# An antibody Fv against the helical face of a DUF2624 protein

The surface covered by the binder was mostly helical: a hydrophobic stretch near the target's N-terminus, flanked by lysines, together with part of its C-terminal helix. The target was a DUF2624 domain-containing protein from Caldibacillus debilis, possibly just one domain of it.

Target sequence: MGFLENLIQMKLKTATGKDVMKISRAFELGINEAAAEKIAAYLRKNPVNILNHSDRLKLVKEISRIAGEQPAKKIYRILSELTR

Starting Fv: VH: DVQLQESGPSLVKPSQTLSLTCSVTGDPDAGDVWSWIRKFPGNRLEYMGYVISSDKLGYNPSLKSRISITRDTSKNQYYLDLNSVTTEDTATYYCANTFQMYWGQGTLVTVSA VL: DIVLTQSPATLSVTPGNSVSLSCRASQSVKKWLHWYQQKSHESPRLLIKFAKYLNSGIPSRFSGSGSGTDFTLSINSVETEDFGMYFCQQTSIFPPTFGGGTKLEIK

This is the structural model for those sequences.
């Protein structure tokens, strides 16, 4: 597992709406604050291993439900590229 | 936004310990990972290490047991100690955060007799 | 440690022309490659993260590409404020390492 990957995994367990907003701005996802907080709450309650394909799919499905299909597709592509 | 400022001596004698402080102000991200990076004369950059907490840290093997990175969360300060310095440790020292990739202004430390 | 080799060491360009800067890694770093700009007397400024993602506030004339071992930073229509040093950084394998830099200077 990569260095920055490991650090990201540790951060996910304590994710906040602010963290998700920072990611949304950084990758131009267009996620609003209310959606960002819902995604953060999901990450805190549901441990996600981004190296696990099934976990990535579950996360992306939840992002699609909360924030729409376009942000979800962008996140899926980003996660797939970073974990390959 | 977050601001990072390095402080400490600009001149250190060989064999002494170089000690620097990174002061973080603004709205620091809880759980970010703080690191020290140095730039040698001639523009070579070296990652020195990081700290998350007292038991979650990592050091560049090139620095081995000479380096210590610590934090004081009550003061939002991060510290670098580099033992037994030589003139080869002359560099500009930066603190930086990992997820947002912001760097401080840097502080030049010269190691000279 | 992962060695990042940047080329050319110096690149002279007339403002308005476009350039490409190379960063090659000694082994695969996948997409965990970032580009920084550093001007005289300033701290490094993040331009591109994860090979291709433009950092907030960075002009769109900057772009990045590549994966694995071969990476390129492109500047379309260089402006006078773009002159300075450019570094690539990998964060795939600890310790993170930096390239030796490319100096972009006026022709």
């Amino acid at each position: 597992m990569g260095f920055l990957e490991n650090l990201i995994q540790m951060k996910l367990k304590t994710a906040t709406g602010k963290d998700v907003m920072k990611i949304s701005r950084a990758f131009e996802l267009g996620i609003n604050e209310a959606a960002a907080e819902k995604i953060a709450a999901y990450l805190r309650k549901n441990p996600v291993n981004i190296l696990n394909h099934s976990d990535r799919l579950k996360l992306v499905k939840e992002i699609s439900r909360i924030a729409g299909e376009q942000p979800a597709k962008k996140i899926y592509r980003i996660l797939s590229e970073l974990t390959r | 936004d977050v601001q990072l400022q390095e402080s400490g001596p600009s001149l250190v004698k060989p064999s002494q310990t170089l000690s620097l402080t990174c002061s973080v102000t603004g709205d620091p991200d809880a759980g970010d990972v703080w690191s020290w990076i140095r730039k040698f004369p001639g523009n070579r950059l070296e990652y020195m290490g990081y700290v998350i907490s007292s038991d979650k840290l990592g050091y560049n093997p090139s620095l081995k047991s000479r380096i210590s990175i610590t934090r004081d969360t009550s003061k939002n300060q991060y510290y670098l100690d580099l033992n037994s310095v030589t003139t080869e440790d002359t560099a500009t020292y930066y603190c930086a955060n990992t997820f947002q990739m912001y760097w401080g202004q840097g502080t030049l430390v010269t190691v000279s007799a | 440690d992962i060695v990042l080799t940047q080329s050319p060491a110096t690149l002279s360009v007339t403002p308005g022309n476009s350039v490409s800067l190379s960063c090659r890694a000694s082994q695969s770093v996948k997409k965990w490659l970032h580009w920084y700009q550093q001007k005289s007397h300033e701290s490094p400024r993040l331009l591109i993260k994860f090979a291709k993602y433009l950092n907030s506030g960075i002009p769109s004339r900057f772009s990045g590409s590549g994966s694995g071992t071969d990476f390129t930073l492109s500047i379309n229509s260089v402006e006078t404020e773009d002159f300075g040093m450019y570094f690539c950084q990998q964060t795939s394998i600890f310790p993170p390492t930096f390239g030796g830099g490319t100096k972009l200077e006026i022709k």

Nothing was measured experimentally; all structures and binding effects were computational predictions. Each trial was built on the best design so far, called the template. Binder residues are marked VH or VL and numbered sequentially along each chain, not by an antibody scheme. Unmarked residues belong to the target.

## Trial 1: VL Ser92 to Gly

With VL Ser92 to Gly, predicted affinity seemed about the same as the template's, and the edit was not kept. This CDR-L3 position made a main-chain hydrogen bond with Phe3, which needed no side chain and survived. Elsewhere, VL Lys30 left Arg84 and VL Trp32 lost its hydrogen bond to the Leu82 backbone, at no apparent cost.

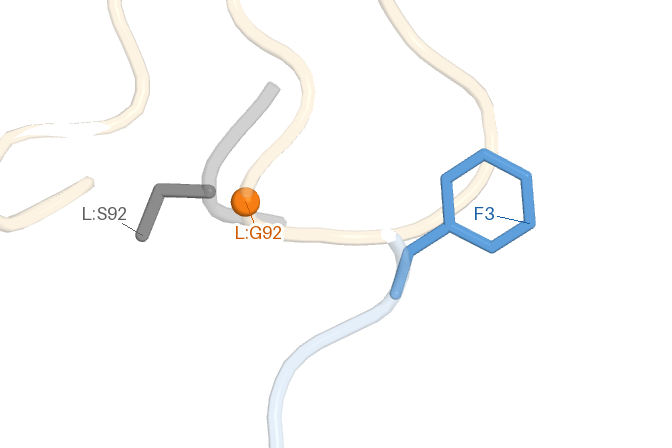
VL Ser92 to Gly beside Phe3, with the old side chain gray, the new one orange and target residues blue. Only one of the repeated predictions is pictured each time, with dashes for its possible hydrogen bonds; the text counts only contacts that most of the models share.

## Trial 2: VH Phe99 to Leu, VL Phe50 to Trp, VL Phe94 to Arg

VH Phe99 to Leu, VL Phe50 to Trp and VL Phe94 to Arg together flagged a large loss of predicted affinity. In the template, VH Phe99 lay against Leu4, Leu7, Ile8 and Lys11, VL Phe50 against Leu4, Phe27 and Leu82, and VL Phe94 against Phe3. The variant could not be placed reliably. Altering so much hydrophobic packing at once was probably responsible, but no single edit could be blamed.

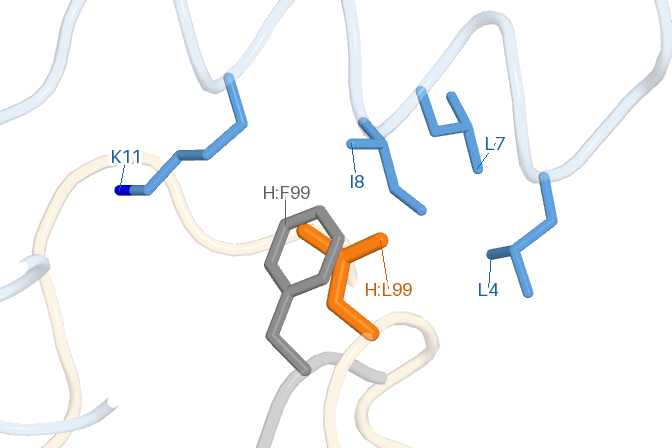
VH Phe99 to Leu, with Leu4, Leu7, Ile8 and Lys11.

## Trial 3: VL Leu54 to Phe, VL Phe94 to Asn, VL Pro96 to Ala

For VL Leu54 to Phe, VL Phe94 to Asn and VL Pro96 to Ala, the computed binding outlook was worse. VL 54 only grazed Ala26 either way. Both CDR-L3 replacements still touched Phe3, while VH Tyr47 gained contact with Phe3 and VH Tyr50 with Leu7. A polar amide and a methyl presumably covered Phe3 less well than the rings they replaced.

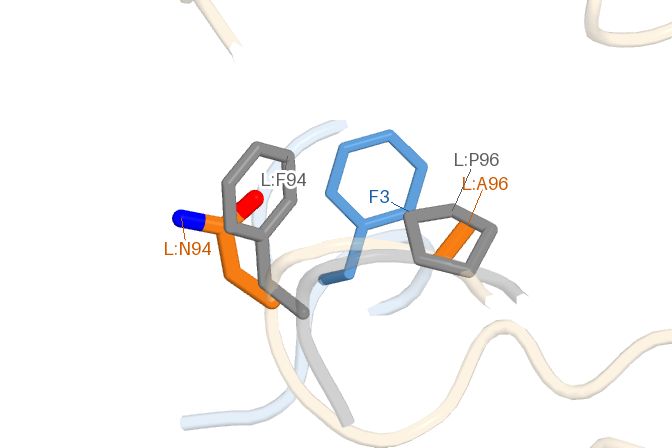
VL Phe94 to Asn and VL Pro96 to Ala, with Phe3.

## Trial 4: VH Gly31 to Ala, VH Thr98 to Ser

VH Gly31 to Ala with VH Thr98 to Ser appeared to compromise predicted binding. VH 31, previously just brushing Lys11, now hydrogen-bonded to it through the main chain, and VH 98 traded faint contact with Leu4 and Leu7 for faint contact with Lys22. VH Tyr50 reached Leu7, but VH Phe99 came off Ile8, which may have mattered more.

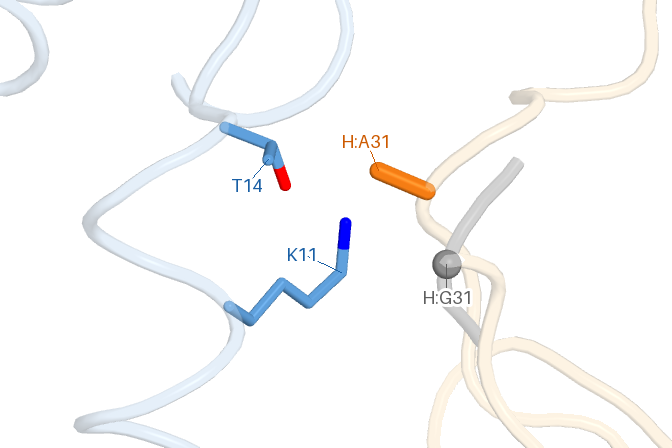
VH Gly31 to Ala, with Lys11 and Thr14.

## Trial 5: VH Tyr50 to Met, VL Phe50 to Met

Predicted affinity seemed far below the template's with VH Tyr50 to Met and VL Phe50 to Met. The original rings had rested on Phe3 and on the Leu4, Phe27 and Leu82 patch, respectively. No trustworthy complex emerged, suggesting that flexible methionine could not stand in for a flat ring at one or both sites.

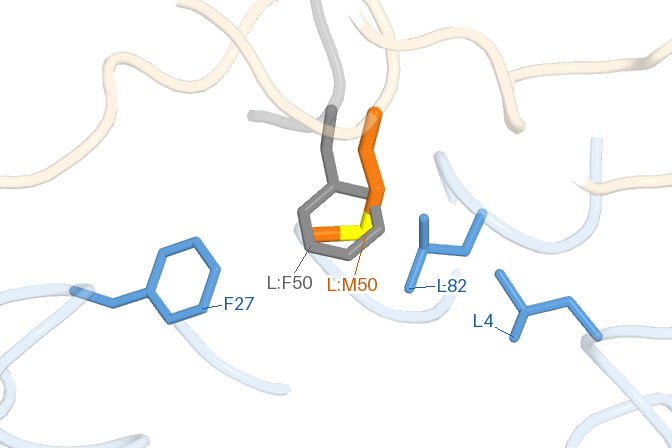
VL Phe50 to Met, with Leu4, Phe27 and Leu82.

## Trial 6: VL Lys52 to Glu

VL Lys52 to Glu came out roughly neutral for predicted affinity and was not kept. Reversing this CDR-L2 charge removed a salt bridge to Glu81, leaving no stable contact, and VL Tyr53 lost its hydrogen bond to Glu81 too. These polar links apparently contributed little, as is common where water competes.

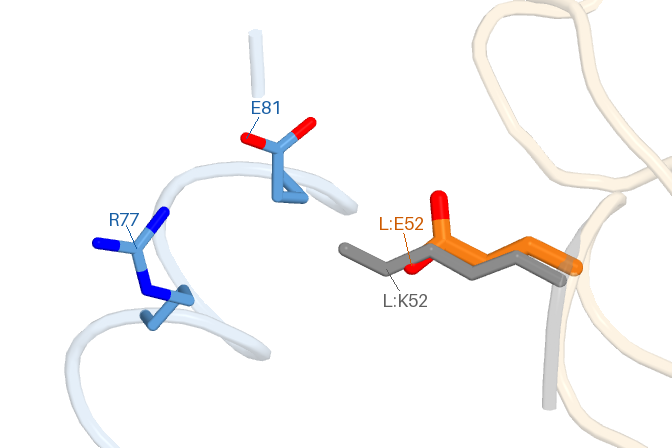
VL Lys52 to Glu, with Arg77 and Glu81.

## Trial 7: VL Lys30 to Arg

The computed binding outlook for VL Lys30 to Arg was better, and this variant became the template. The CDR-L1 lysine had leaned on Arg84, another cation, whereas arginine formed a salt bridge with Glu5. Its longer reach and forked guanidinium probably suited that carboxylate, outweighing the loss of VL Trp32's packing against Leu82.

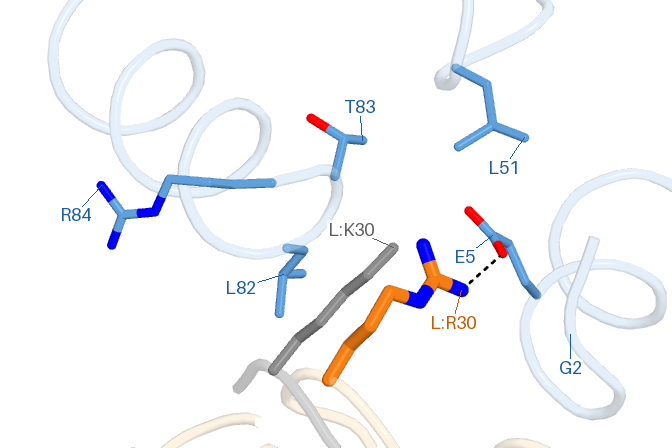
VL Lys30 to Arg, with Glu5, Leu82 and Arg84 among the surrounding residues.

## Trial 8: VH Tyr50 to Trp, VL Ser92 to Phe

VH Tyr50 to Trp with VL Ser92 to Phe appeared to boost predicted binding, and both were carried forward. The CDR-H2 tyrosine had covered Phe3; the broader indole covered Leu7 as well. VL Phe92 kept the main-chain bond to Phe3 and added packing over Gly2. Either ring could have helped by burying more of the target's N-terminus.

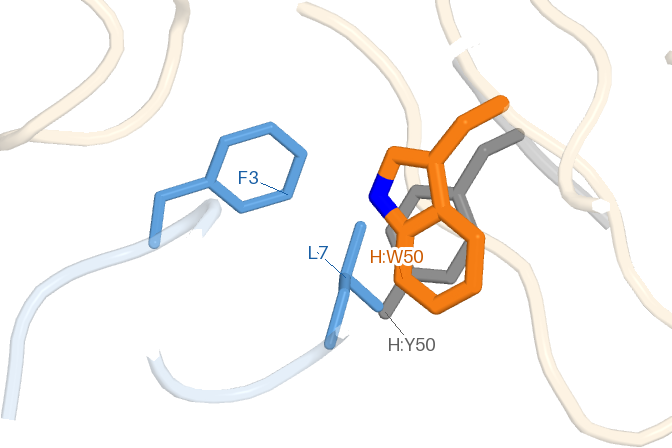
VH Tyr50 to Trp, with Phe3 and Leu7.

## Trial 9: VH Asp27 to Gly, VH Asp29 to Glu, VL Phe92 to Ile

With VH Asp27 to Gly, VH Asp29 to Glu and VL Phe92 to Ile, predicted affinity seemed lower than the template's. CDR-H1 lost the salt bridges from VH Asp27 to Lys18 and from VH Asp29 to Lys11, the longer glutamate merely skimming the surface. VL Ile92 kept the backbone bond but uncovered Gly2. New contacts between VL Arg30 and Arg84 evidently did not compensate.

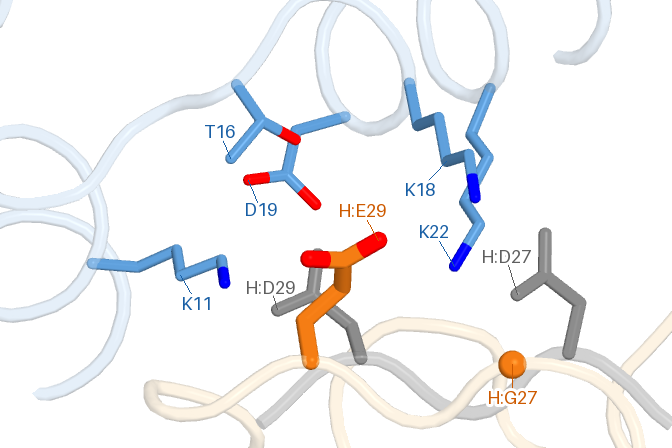
VH Asp29 to Glu and VH Asp27 to Gly, with Lys11, Lys18, Asp19 and Lys22.

## Trial 10: VH Phe99 to His, VL Phe92 to Arg

VH Phe99 to His with VL Phe92 to Arg flagged a steep fall in predicted affinity. The smaller, more polar histidine held none of CDR-H3's packing on Leu4, Leu7, Ile8 and Lys11. VL Arg92 retained the bond to Phe3 but lost Gly2. The vacated hydrophobic patch was the likelier cause, although the edits were not separated.

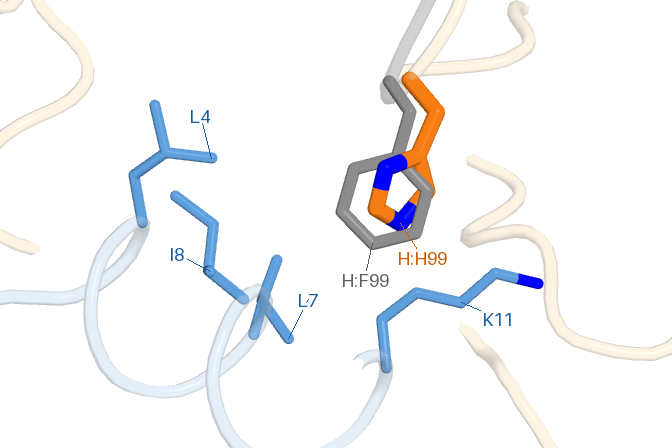
VH Phe99 to His, with Leu4, Leu7, Ile8 and Lys11.

## Trial 11: VH Gly31 to Asp

The computed binding outlook for VH Gly31 to Asp was about neutral, so the template stayed. Where glycine had scarcely reached Lys11, aspartate packed against it and hydrogen-bonded to Thr14. The cost of desolvating a carboxylate may have offset these contacts.

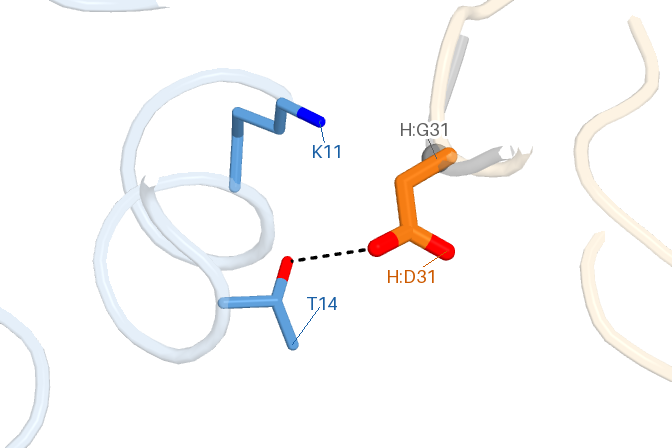
VH Gly31 to Asp, with Lys11 and Thr14.

## Trial 12: VH Asp32 to Asn, VL Tyr53 to Thr

VH Asp32 to Asn with VL Tyr53 to Thr appeared to compromise predicted binding severely. VH Asp32 had sat loosely near Lys11 and Lys22, while VL Tyr53 had covered Phe27 and Ile78 and hydrogen-bonded to Glu81. The variant's placement was too uncertain to interpret. Threonine was probably too short for that patch, though the lost charge may also have counted.

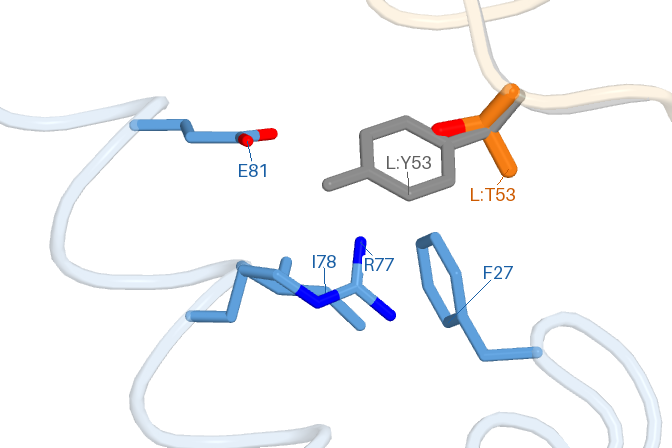
VL Tyr53 to Thr, laid onto the template's pose, with Phe27, Arg77, Ile78 and Glu81.

## Trial 13: VH Trp50 to Tyr, VH Phe99 to Tyr, VL Lys52 to Ser

Predicted affinity seemed lower than the template's with VH Trp50 to Tyr, VH Phe99 to Tyr and VL Lys52 to Ser. VH Tyr50 held Phe3 but released Leu7. VH Tyr99 kept Leu4 and Ile8, exchanging packing on Leu7 and Lys11 for a hydrogen bond to the Leu7 backbone. VL Ser52 gave up the Glu81 salt bridge, which had looked dispensable earlier, so uncovering Leu7 was the more plausible explanation.

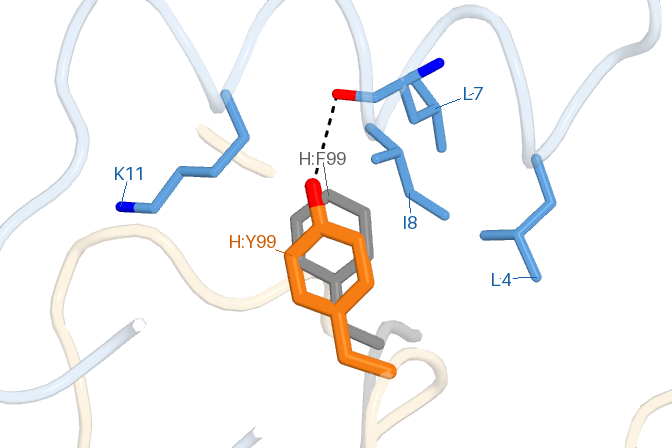
VH Phe99 to Tyr, with Leu4, Leu7, Ile8 and Lys11.

## Trial 14: VL Tyr53 to Leu, VL Thr91 to Val

VL Tyr53 to Leu with VL Thr91 to Val flagged a loss of predicted affinity. VL Val91 preserved threonine's packing and main-chain bond with Leu4. VL Leu53 kept Ile78 but lost Phe27 and Glu81, and VL Phe50 also left Phe27. VL Lys31 picked up a salt bridge to Glu81, apparently too little to repay the lost aromatic packing.

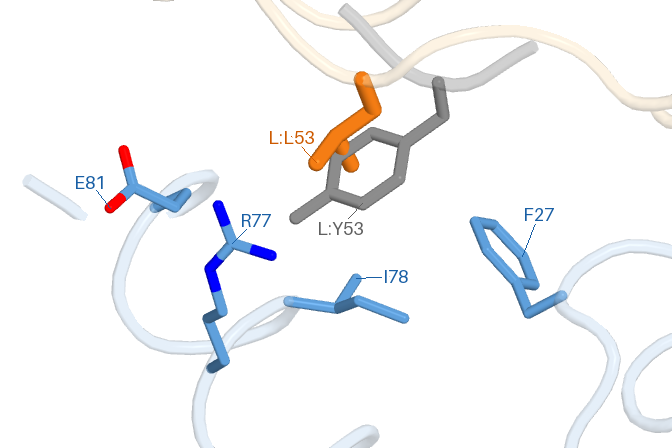
VL Tyr53 to Leu, with Phe27, Arg77, Ile78 and Glu81.

## Trial 15: VH Gly31 to Asp, VH Gln100 to Glu, VL Trp32 to Phe

For VH Gly31 to Asp, VH Gln100 to Glu and VL Trp32 to Phe, the computed binding outlook was better, and all three entered the template. VH Asp31 again engaged Lys11 and Thr14. In CDR-H3, glutamate turned a glancing contact with Lys22 into packing and a salt bridge. VL Phe32 kept Leu4 and Glu5 but lost Ile8 and the hydrogen bond to Leu82. Since VH Asp31 alone had been neutral, the Lys22 pairing was an attractive, though unisolated, explanation.

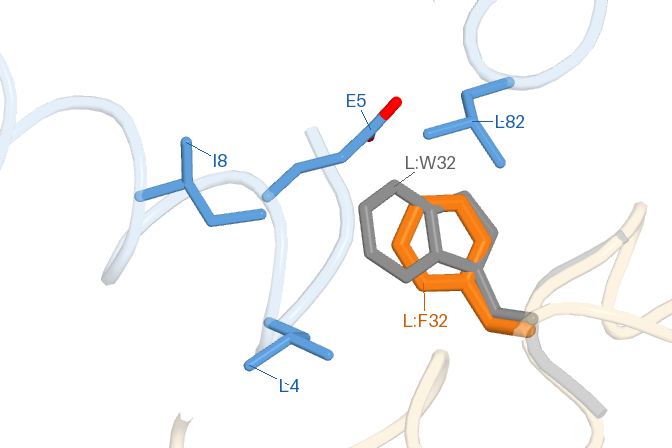
VL Trp32 to Phe, with Leu4, Glu5, Ile8 and Leu82.

## Trial 16: VH Asp29 to Ser

VH Asp29 to Ser appeared to leave predicted binding about unchanged and was not adopted. Aspartate had bridged Lys11 and Lys22 while sitting near the like-charged Asp19. Serine hydrogen-bonded to Asp19 and Lys22 instead, so relief of repulsion perhaps balanced the lost attraction.

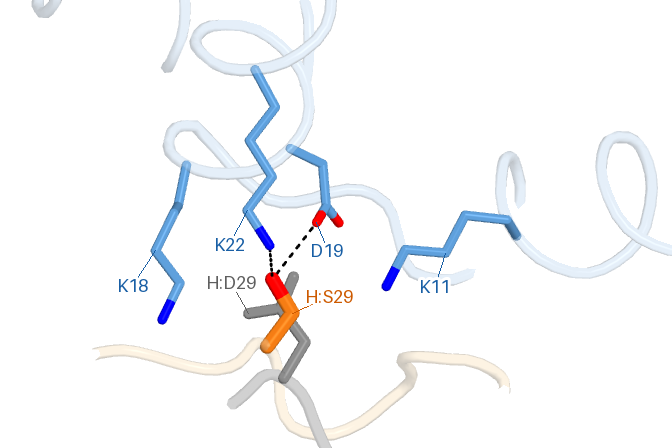
VH Asp29 to Ser, with Lys11, Lys18, Asp19 and Lys22.

## Trial 17: VH Asp31 to Ser, VL Tyr53 to Ile

With VH Asp31 to Ser and VL Tyr53 to Ile, predicted affinity seemed lower than the template's. VH Ser31 still packed on Lys11 and moved its hydrogen bond there from Thr14. VL Ile53 retained Phe27 but lost Ile78 and Glu81, the latter again taken up by VL Lys31. Like leucine, isoleucine covered only part of tyrosine's patch, which probably explained the decline.

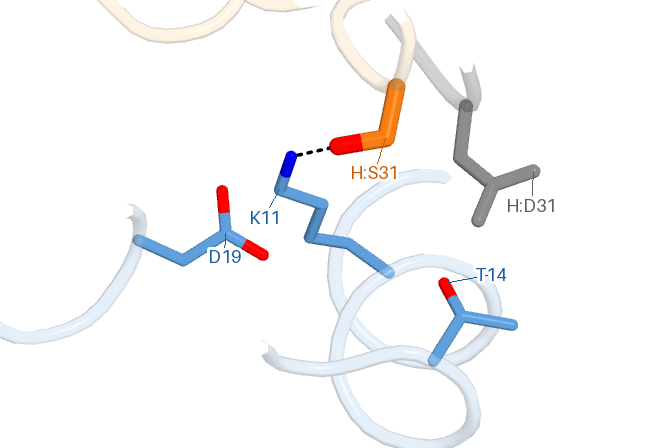
VH Asp31 to Ser, with Lys11, Thr14 and Asp19.

## Trial 18: VH Phe99 to Tyr, VL Asn55 to Gln

VH Phe99 to Tyr with VL Asn55 to Gln came out roughly neutral for predicted affinity, and neither was kept. VL 55 made no lasting contact in either form. VH Tyr99 lost Leu4 but packed on Leu7, Ile8 and Lys11 and hydrogen-bonded to the Leu7 backbone. Tyrosine thus seemed tolerable here, pointing to its companion edits for the loss in trial 13.

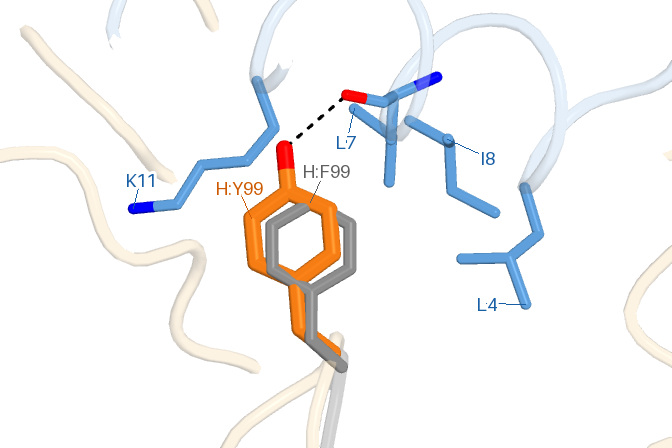
VH Phe99 to Tyr, with Leu4, Leu7, Ile8 and Lys11.

## The final design

The best design came from trial 15, with a confidently modelled interface and predicted binding far better than the start's. It carried VH Gly31 to Asp, VH Tyr50 to Trp, VH Gln100 to Glu, VL Lys30 to Arg, VL Trp32 to Phe and VL Ser92 to Phe.

Final Fv: VH: DVQLQESGPSLVKPSQTLSLTCSVTGDPDADDVWSWIRKFPGNRLEYMGWVISSDKLGYNPSLKSRISITRDTSKNQYYLDLNSVTTEDTATYYCANTFEMYWGQGTLVTVSA VL: DIVLTQSPATLSVTPGNSVSLSCRASQSVRKFLHWYQQKSHESPRLLIKFAKYLNSGIPSRFSGSGSGTDFTLSINSVETEDFGMYFCQQTFIFPPTFGGGTKLEIK

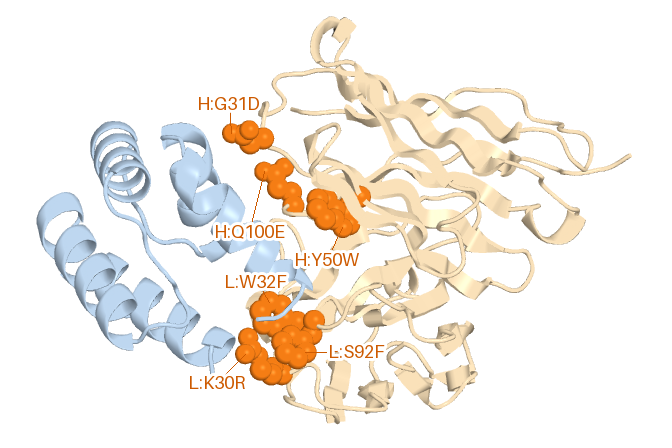
The final complex, with the target pale blue, the binder pale orange and side chains that differ from the start as orange spheres.

## What this target wants from a binder

The predictions favored aromatic cover for Phe3, Leu4, Leu7 and Ile8: Trp at VH 50, Phe or Tyr at VH 99, and Phe at VL 94 beside VL Pro96. Main-chain bonds from VL 91 and VL 92 held the same stretch, with VL Phe92 covering Gly2. VL Phe50 and VL Tyr53 served the neighboring patch of Phe27, Ile78 and Leu82.

Around that core, the models favored Arg at VL 30 for Glu5, the only gain traced to a single edit, and acidic side chains facing Lys11, Lys18 and Lys22, notably VH Glu100 and the CDR-H1 aspartates. Charge at VL 52 or VH 29 appeared negotiable.

The main thing to avoid was replacing the core rings with aliphatic or strongly polar side chains. Every variant that did so was predicted to bind worse, although each carried several edits, and extra polar contacts elsewhere never made up the difference.